Our target was small ribosomal subunit protein bS16, from Bacteria candidate phyla.

Here is its sequence: MLKIRLSRQGRKGRPFYRVVLTEHTKPVKSSFKEVFGWFDPLAHKMEVNVEMIKSWIAKGAQLSERVAKILFAETKDAIFQKFFIERTRTAKTKKEVK

And here is the antibody Fv we started from: VH: QVQLVQSGAEVKKPGSSVKVSCKASGGSFSSYIMHWVRQAPGQGLEYLGYITPSNGAANYNEKFKGRVTITADKSTSTAYMELSSLRSEDTAVYYCARLFFSLSGRYPDYWGQGTMVTVSS VL: DVVMTQSPLSLPVTLGQPASISCRSSQSLYYEDLGNRLYWFQQRPGQSPRRLIYKASNRDSGVPDRFSGSGSGTDFTLKISRVEAEDVGVYYCMQNVEVLNTFGQGTKLEIK

The two are predicted to dock like this:
């Protein structure tokens, strides 16, 4: 099973990631199939090949929840939504405030 | 270079429907959503909804749910917005847009030229 | 829904003077990994809108450096350090934290 996920590149205290296609149970570099780009959580920036990610998803690849949430928030493409449970910004707050 | 070209101006009677087209070129049609926004004369921008061209899924502003239908045709790289049961207050310029929300910070936004829809007796 | 409130709604400014536009959201726009999901648009007379600022403080390519965005959470500001004639138009803030976006009411900037 192939999975699109974050591969940590940064040092302690300075996270930085590549967005990669790997075998789900084998996260080592030797199992890399594709590199789609990078994600810098401190700068709040991601640069990835969205077309290529979508093509692999169409072929049955899985997508990590964290990558799926970021891509859905930025693109609003529902293809990413099926990889996480949507938590609306105000579900609990709406109930309490009313 | 990404371009969004919309269909021409329309004059409609109350109770009828209008379908505005938005043809995309110069970029991937299926990779990103297409947004729809309108602007009544002298008024601000109002968000209508969007479509995900890869699977045809659409989401609508609750104000327009039931009257608006957003579709896409991947083979022609064209998105459509149809508004039914037209009222005079639906008179507006209708825009399609690619907003990209700075996924990489690389892409500017792209807007169609706008389509004036006039609803009059 | 997230309500976006701009002030002022009308902003007459003398050429060469600074301008400042406020935008307040009904809830925080800050999200881990994504930052502040607040965007500024300019609409010149007779034209389609154009994005100026993404994620509260980042200028789009080709936007003059006299434009700057600041703020976090619920309070945001767009500043023009020295207003030029080409800056006439309506400015909108917009949130991207929900499935559906919402715009502020707009601020009409005019030269007096």
């Amino acid at each position: 099973m192939l999975k699109i996920r974050l591969s940590r590149q940064g040092r302690k205290g300075r996270p930085f990631y590549r967005v990669v296609l790997t075998e789900h149970t084998k996260p080592v570099k030797s199992s890399f199939k594709e590199v789609f780009g990078w994600f810098d959580p401190l700068a709040h920036k991601m640069e990835v090949n969205v077309e290529m990610i979508k093509s692999w998803i169409a072929k049955g690849a899985q997508l990590s929840e964290r990558v799926a949430k970021i891509l859905f928030a930025e693109t609003k493409d529902a293809i990413f939504q099926k990889f996480f449970i949507e938590r609306t910004r105000t579900a609990k707050t709406k109930k309490e405030v009313k | 270079q990404v371009q969004l070209v919309q269909s021409g101006a329309e004059v409609k009677k109350p109770g009828s429907s209008v379908k505005v087209s938005c043809k995309a070129s110069g970029g991937s049609f299926s990779s990103y959503i297409m947004h729809w926004v309108r602007q009544a004369p002298g008024q601000g921008l109002e968000y209508l909804g969007y479509i995900t061209p890869s699977n045809g899924a659409a989401n609508y502003n609750e104000k327009f749910k039931g009257r608006v239908t957003i579709t896409a045709d991947k083979s022609t790289s064209t998105a459509y917005m149809e508004l039914s049961s037209l009222r005079s207050e639906d008179t507006a310029v209708y825009y399609c847009a690619r907003l990209f929300f700075s996924l990489s910070g690389r892409y500017p936004d792209y807007w169609g030229q706008g389509t004036m829809v006039t609803v009059s007796s | 829904d997230v309500v976006m409130t701009q002030s002022p709604l009308s902003l007459p400014v003398t050429l060469g003077q600074p301008a400042s536009i406020s935008c307040r959201s009904s809830q925080s726009l800050y999200y881990e990994d994504l930052g502040n999901r607040l965007y500024w648009f300019q609409q010149r007379p007779g034209q389609s809108p154009r994005r100026l600022i993404y994620k509260a403080s980042n200028r789009d390519s080709g936007v003059p450096d006299r434009f700057s965005g600041s703020g976090s959470g619920t309070d945001f500001t767009l500043k023009i350090s020295r207003v030029e004639a080409e800056d006439v138009g309506v400015y909108y803030c917009m949130q991207n934290v929900e499935v559906l976006n919402t715009f502020g009411q707009g601020t009409k900037l005019e030269i007096k």

Every structure and every effect on binding here was predicted by computer, and none was measured.

## Round 1

We began with H:T52F/H:R106D/L:Y31N. H: and L: mark the antibody's heavy and light chains, each numbered sequentially, and bare residue names belong to the target. H:T52 rested against D77, H:R106 formed a salt bridge with E47, and L:Y31 grazed R89.

Predicted affinity was lower, so the starting design remained the current lead. No reliable pose emerged, though an aspartate facing E47 could plausibly have turned attraction into repulsion.

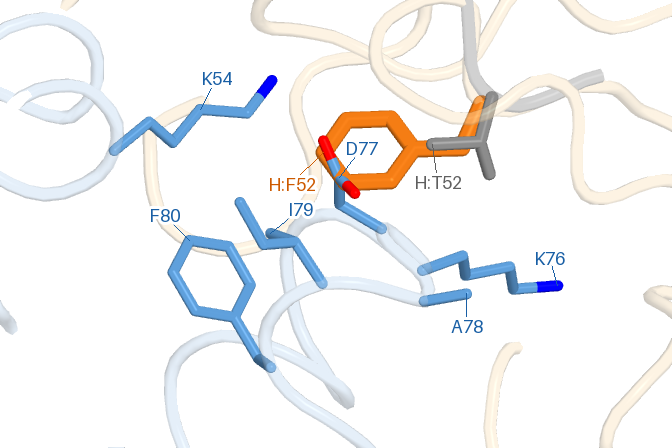
H:T52F overlaid on the earlier pose near K76 and D77, with the old side chain gray, the new one orange and target residues blue. Dashes in these pictures mark polar contacts in a single prediction; the text goes by what most predictions agree on, which may be fewer bonds.

## Round 2

Next came H:G105R/L:V97Y. The glycine had no stable partner, and the valine only brushed R89.

This pair was predicted to bind better and became the current lead. The backbone of L:Y97 hydrogen-bonded to R89 and L:Y31 settled against A73, although contacts from H:I33 to T75 and L:E98 to K76 fell away. H:R105 found no steady partner, but we could not separate the two swaps.

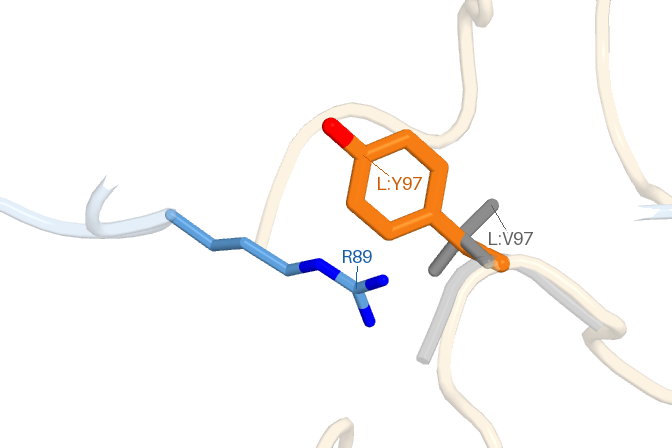
L:V97Y beside the target's R89.

## Round 3

In H:A58W/L:N96D, the alanine had no lasting contact, while the asparagine hydrogen-bonded to K76.

Predicted affinity hardly moved, and neither swap was kept. L:D96 made a salt bridge with K76, as did L:K55 with E74, while H:W58 stayed unengaged. Lost packing at E47 and A73 may have offset those gains.

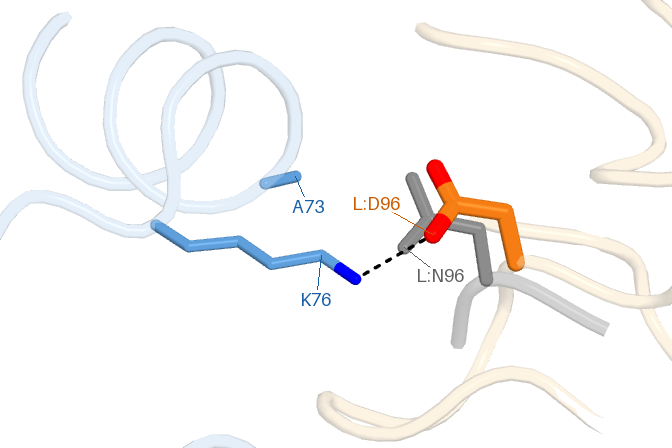
L:N96D with the target's A73 and K76.

## Round 4

Now consider H:A58W/H:F101Y/L:E98Q. H:A58 was unengaged, H:F101 skimmed E74, and L:E98 lightly touched K76 and R89.

The variant was predicted to bind about as well as the current lead, which stayed. In a shifted pose, H:W58 reached K92 and K94 in the target's tail, but H:S28 lost its hydrogen bond to E51. Perhaps one contact was simply traded for another.

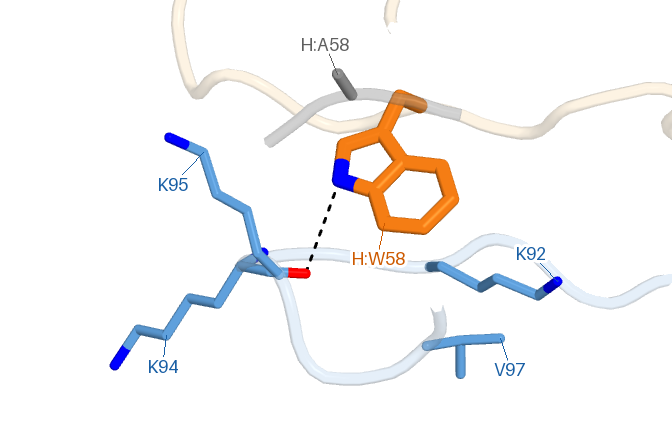
H:A58W near the target's K92, K94 and K95.

## Round 5

L:Y31G/L:L34Y/L:N101L followed. L:Y31 lay against A73 and hydrogen-bonded to the K69 backbone, L:L34 leaned on I70 and E74, and L:N101 hydrogen-bonded to K76.

The trio was predicted to bind worse and was dropped. L:Y34 took over the contacts with K69 and A73, but L:G31 and L:L101 held nothing. A leucine side chain cannot accept a hydrogen bond, so depriving K76 of a partner probably contributed.

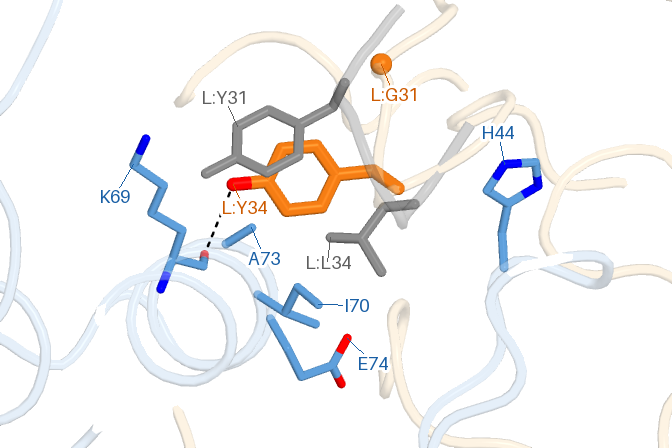
L:L34Y and L:Y31G around the target's K69, I70 and A73.

## Round 6

Then we had H:I33N/H:F101Y/L:N96D. H:I33 sat against K76, H:F101 grazed E74, and L:N96 hydrogen-bonded to K76.

Predicted affinity was higher, and all three swaps were carried forward. The pose shifted, with H:N33 bonding to the T75 backbone, H:Y50 bonding to the K76 backbone, and L:D96 pairing with that lysine's charge. The other two swaps had appeared in neutral rounds, which hinted at a role for H:N33, alone or in combination.

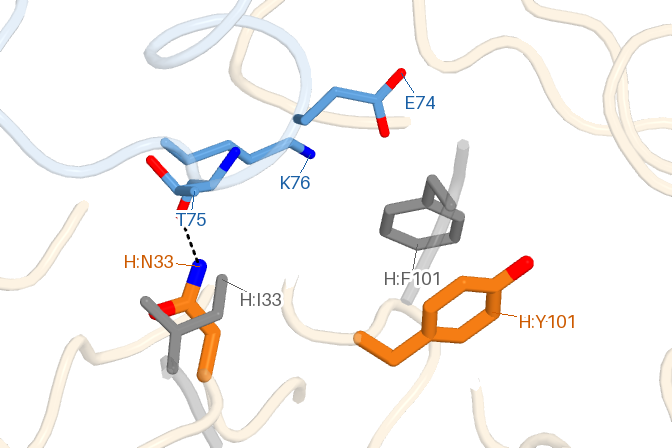
H:I33N and H:F101Y alongside the target's E74, T75 and K76.

## Round 7

With L:Y97L/L:N101D, we changed a tyrosine that by now had no steady contact and an asparagine hydrogen-bonded to K76.

The result was lower predicted affinity, and the current lead stood. L:D101 formed a salt bridge with K76, but L:D96 lost its own. Two nearby carboxylates apparently competed for one lysine.

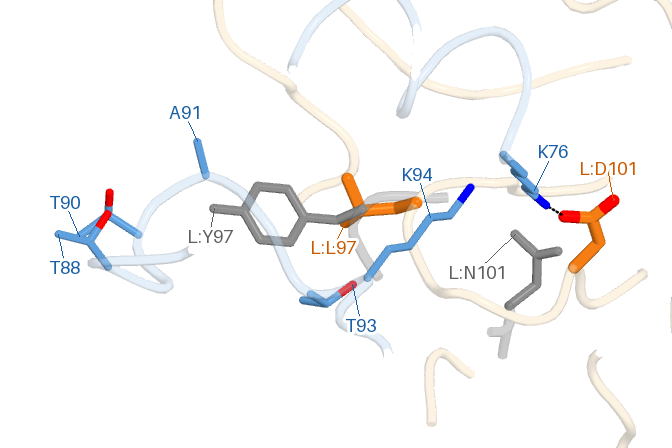
L:Y97L and L:N101D with the target's K76, T88 and T90.

## Round 8

H:H35W/L:G35Y altered two residues in light contact, the histidine with K76 and the glycine with H44.

This design was predicted to bind far worse and was discarded. Without a trustworthy pose, we had no contacts to explain why. Two large rings may have crowded the site, or the light-chain loop may have needed glycine's flexibility.

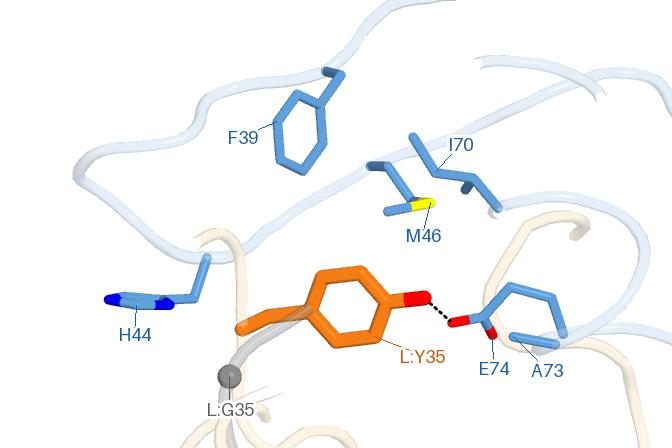
L:G35Y near the target's F39, H44 and M46.

## Round 9

The next set was H:A58W/H:F100G/L:E98Q. H:A58 had no regular partner, and the other two just brushed K76.

With higher predicted affinity, this became the current lead. The pose moved, H:W58 met K94, and H:Y101 gained contact with T75. H:G100 itself held nothing, but removing its ring may have let the loop settle. Its companions had brought no gain in round 4, though in a different background.

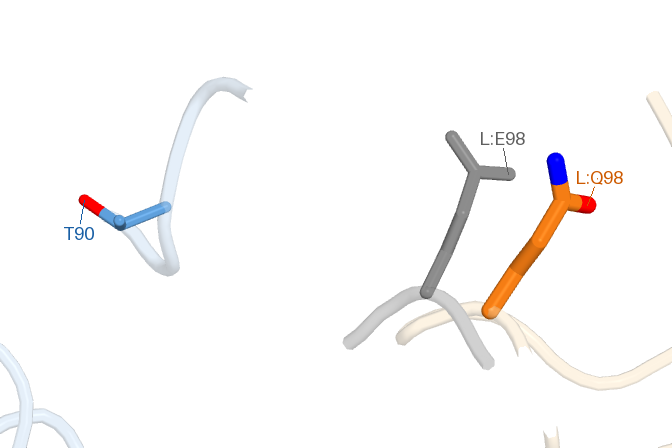
L:E98Q beside the target's T90.

## Round 10

Take H:Y101F/L:L34F. The tyrosine rested on E74 and T75, and the leucine on I70 and E74.

Predicted affinity came out lower, so neither was retained. H:F101 kept only T75, while L:F34 touched the same residues as the leucine had. The missing hydroxyl or a poorer fit of the rigid ring at L:34 could have been responsible.

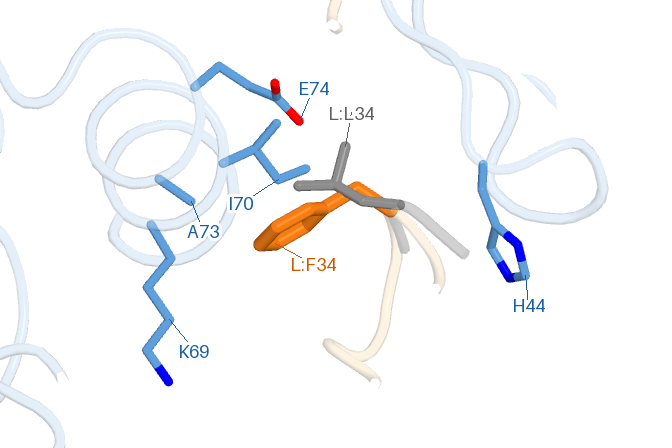
L:L34F with the target's I70, A73 and E74.

## Round 11

In H:S31K/H:P108S, the serine had only glancing contact with E51 and K54, and the proline had no steady contact.

The pair was predicted to bind better and joined the current lead. H:K31 lay against E51, a sensible place for a positive charge, although no salt bridge appeared. H:S108 did not engage the target, so any contribution was presumably indirect, through loop shape.

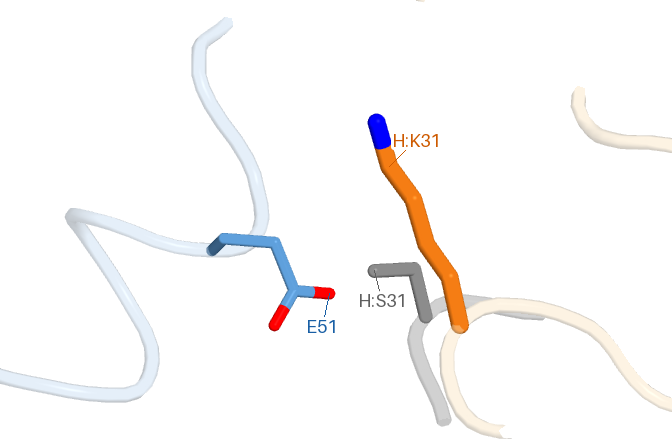
H:S31K beside the target's E51.

## Round 12

We moved to H:K31S/L:R37F/L:Y97L. H:K31 touched E51, L:R37 bonded to the A73 backbone and formed a salt bridge with E74, and L:Y97 was unengaged.

Predicted affinity was far lower, and the swaps were dropped. L:F37 still touched A73 and E74, but a phenyl ring could supply neither polar bond, a likely cost. L:D33 also lost its packing against F39 and I70. New backbone bonds from H:S31 to K54 and L:L97 to R89 evidently did not compensate.

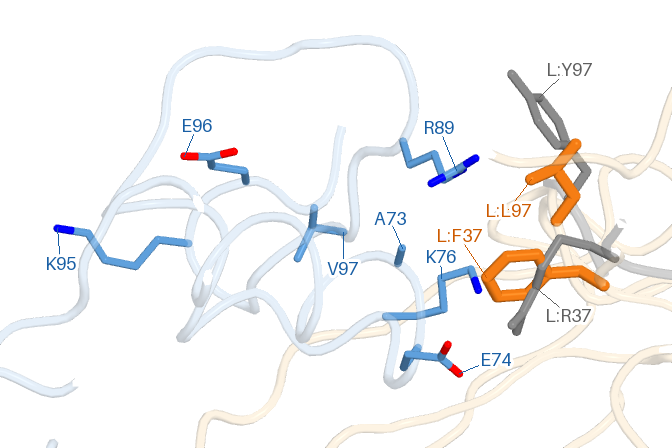
L:R37F and L:Y97L with the target's A73, E74 and R89.

## Round 13

L:L34N/L:G35T/L:Q98W came next. The leucine sat against I70 and E74, the glycine skimmed H44, and the glutamine skimmed K76.

This variant was predicted to bind much worse and was set aside. Its shifted pose offered plenty of new contacts: L:N34 bonded to H44 and R66, L:T35 met H44, and L:W98 spread across F72, A73, F84 and E86. But the leucine's packing and the salt bridge from L:D33 to R66 were gone, and those may have mattered more.

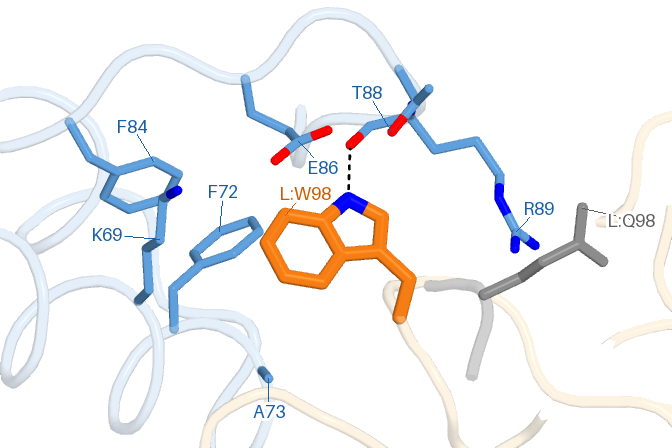
L:Q98W among the target's F72, A73, F84 and E86.

## Round 14

For L:Y54E/L:Q98E, both starting contacts were faint: the framework tyrosine with K45, and the glutamine with K76.

Predicted affinity was essentially unchanged, and we kept the current lead. L:E54 had no steady partner and L:E98 only grazed K76 and R89, suggesting that both lay too far out for the added charge to matter.

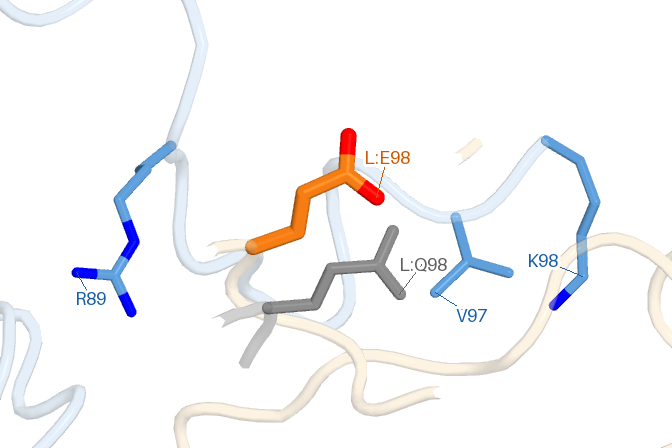
L:Q98E near the target's R89, V97 and K98.

## Round 15

Now look at L:D33Q/L:Q98I/L:V99Y. L:D33 paired with R66 and touched F39 and I70, L:Q98 brushed K76, and L:V99 rested on F72 while its backbone bonded to K76.

The combination was predicted to bind worse and was not kept. L:Q33 held R66 by just a hydrogen bond, and L:D96 lost its salt bridge to K76. L:Y99 reached E86 and K92, but the lost charge pairs probably outweighed that.

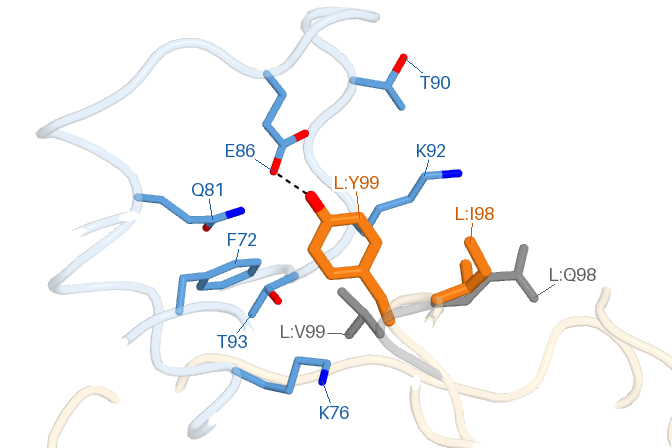
L:V99Y and L:Q98I with the target's F72, K76, E86 and K92.

## Round 16

H:K31S/H:Y101F/L:Y97V replaced a lysine touching E51, a tyrosine touching E74 and T75, and a tyrosine without a stable partner.

Predicted affinity stayed about level, so the current lead remained. H:S31 merely grazed E51, H:F101 kept only T75, and L:V97 was unengaged. This tolerance pointed toward L:L34F as the problem in round 10 and L:R37F in round 12. It also cast doubt on the lysine's share in round 11.

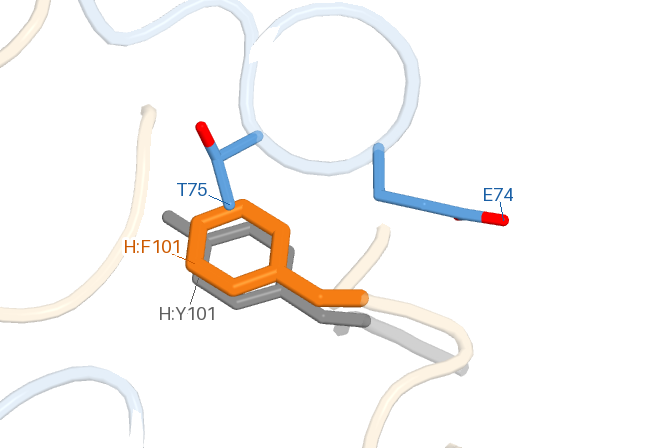
H:Y101F beside the target's E74 and T75.

## Round 17

In L:Q27V/L:K55T/L:Q98W, L:Q27 had no steady contact and L:Q98 grazed K76. L:K55 bonded to the H44 backbone and formed a salt bridge with E74.

Predicted affinity was much lower, and the swaps were rejected. Neither L:V27 nor L:T55 engaged the target, and L:W98 touched it only lightly. Losing the lysine's bonds seemed the likeliest cause, although tryptophan at L:98 had now featured in two large drops.

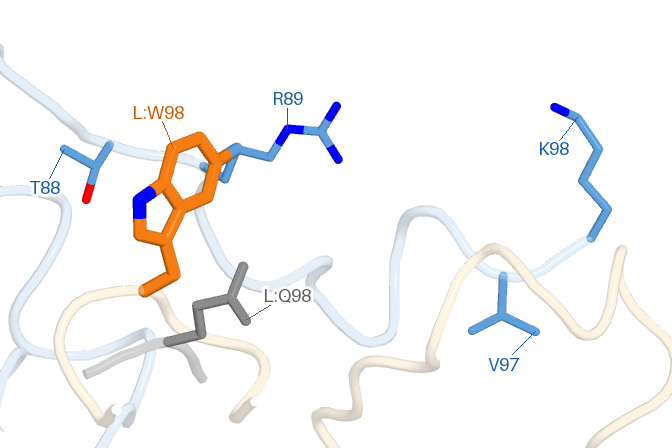
L:Q98W near the target's T88 and R89.

## What the predictions favored

The best design emerged from round 11 and was predicted to bind far better than the start. It carried H:S31K/H:I33N/H:A58W/H:F100G/H:F101Y/H:G105R/H:P108S and L:N96D/L:V97Y/L:E98Q.

Here is its sequence: VH: QVQLVQSGAEVKKPGSSVKVSCKASGGSFSKYNMHWVRQAPGQGLEYLGYITPSNGAWNYNEKFKGRVTITADKSTSTAYMELSSLRSEDTAVYYCARLGYSLSRRYSDYWGQGTMVTVSS VL: DVVMTQSPLSLPVTLGQPASISCRSSQSLYYEDLGNRLYWFQQRPGQSPRRLIYKASNRDSGVPDRFSGSGSGTDFTLKISRVEAEDVGVYYCMQDYQVLNTFGQGTKLEIK

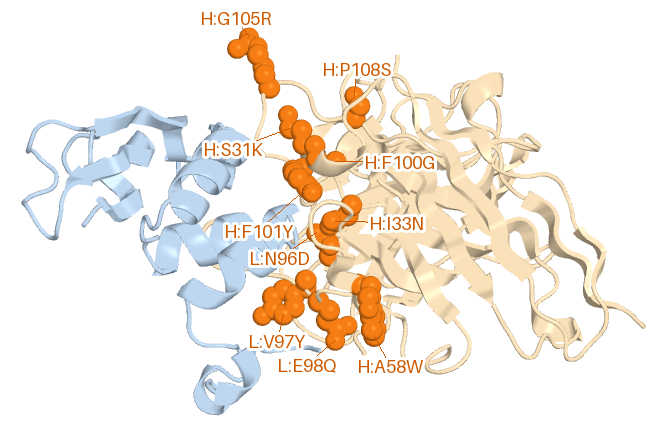
The whole final complex, with the target pale blue, the binder pale orange and side chains that differ from the start as orange spheres.

So what did this target want? Swaps always came in groups, so the lessons for single positions are inferences. Above all, the predictions favored matched charges on the light chain: aspartate at L:33 for R66, arginine at L:37 and lysine at L:55 for E74, and aspartate at L:96 for K76, with a neutral asparagine nearby at L:101.

Around those charges, they favored aliphatic side chains, with L:L34 against I70 and L:V99 against F72. H:L103, never varied, nestled among M46, V50 and L71. The heavy chain also followed the stretch from T75 to D77, with hydrogen bonds from H:N33 and H:N55 and aromatic packing from H:Y50 and H:Y101. Positions H:31 and L:97 looked more forgiving.

The predictions argued against removing the charge pairs, adding a second acid beside K76, replacing the leucine and glycine at L:34 and L:35, or putting tryptophan at H:35 or L:98. Extra contacts from a large ring did not rescue predicted affinity in the variants that gave up those charge pairs.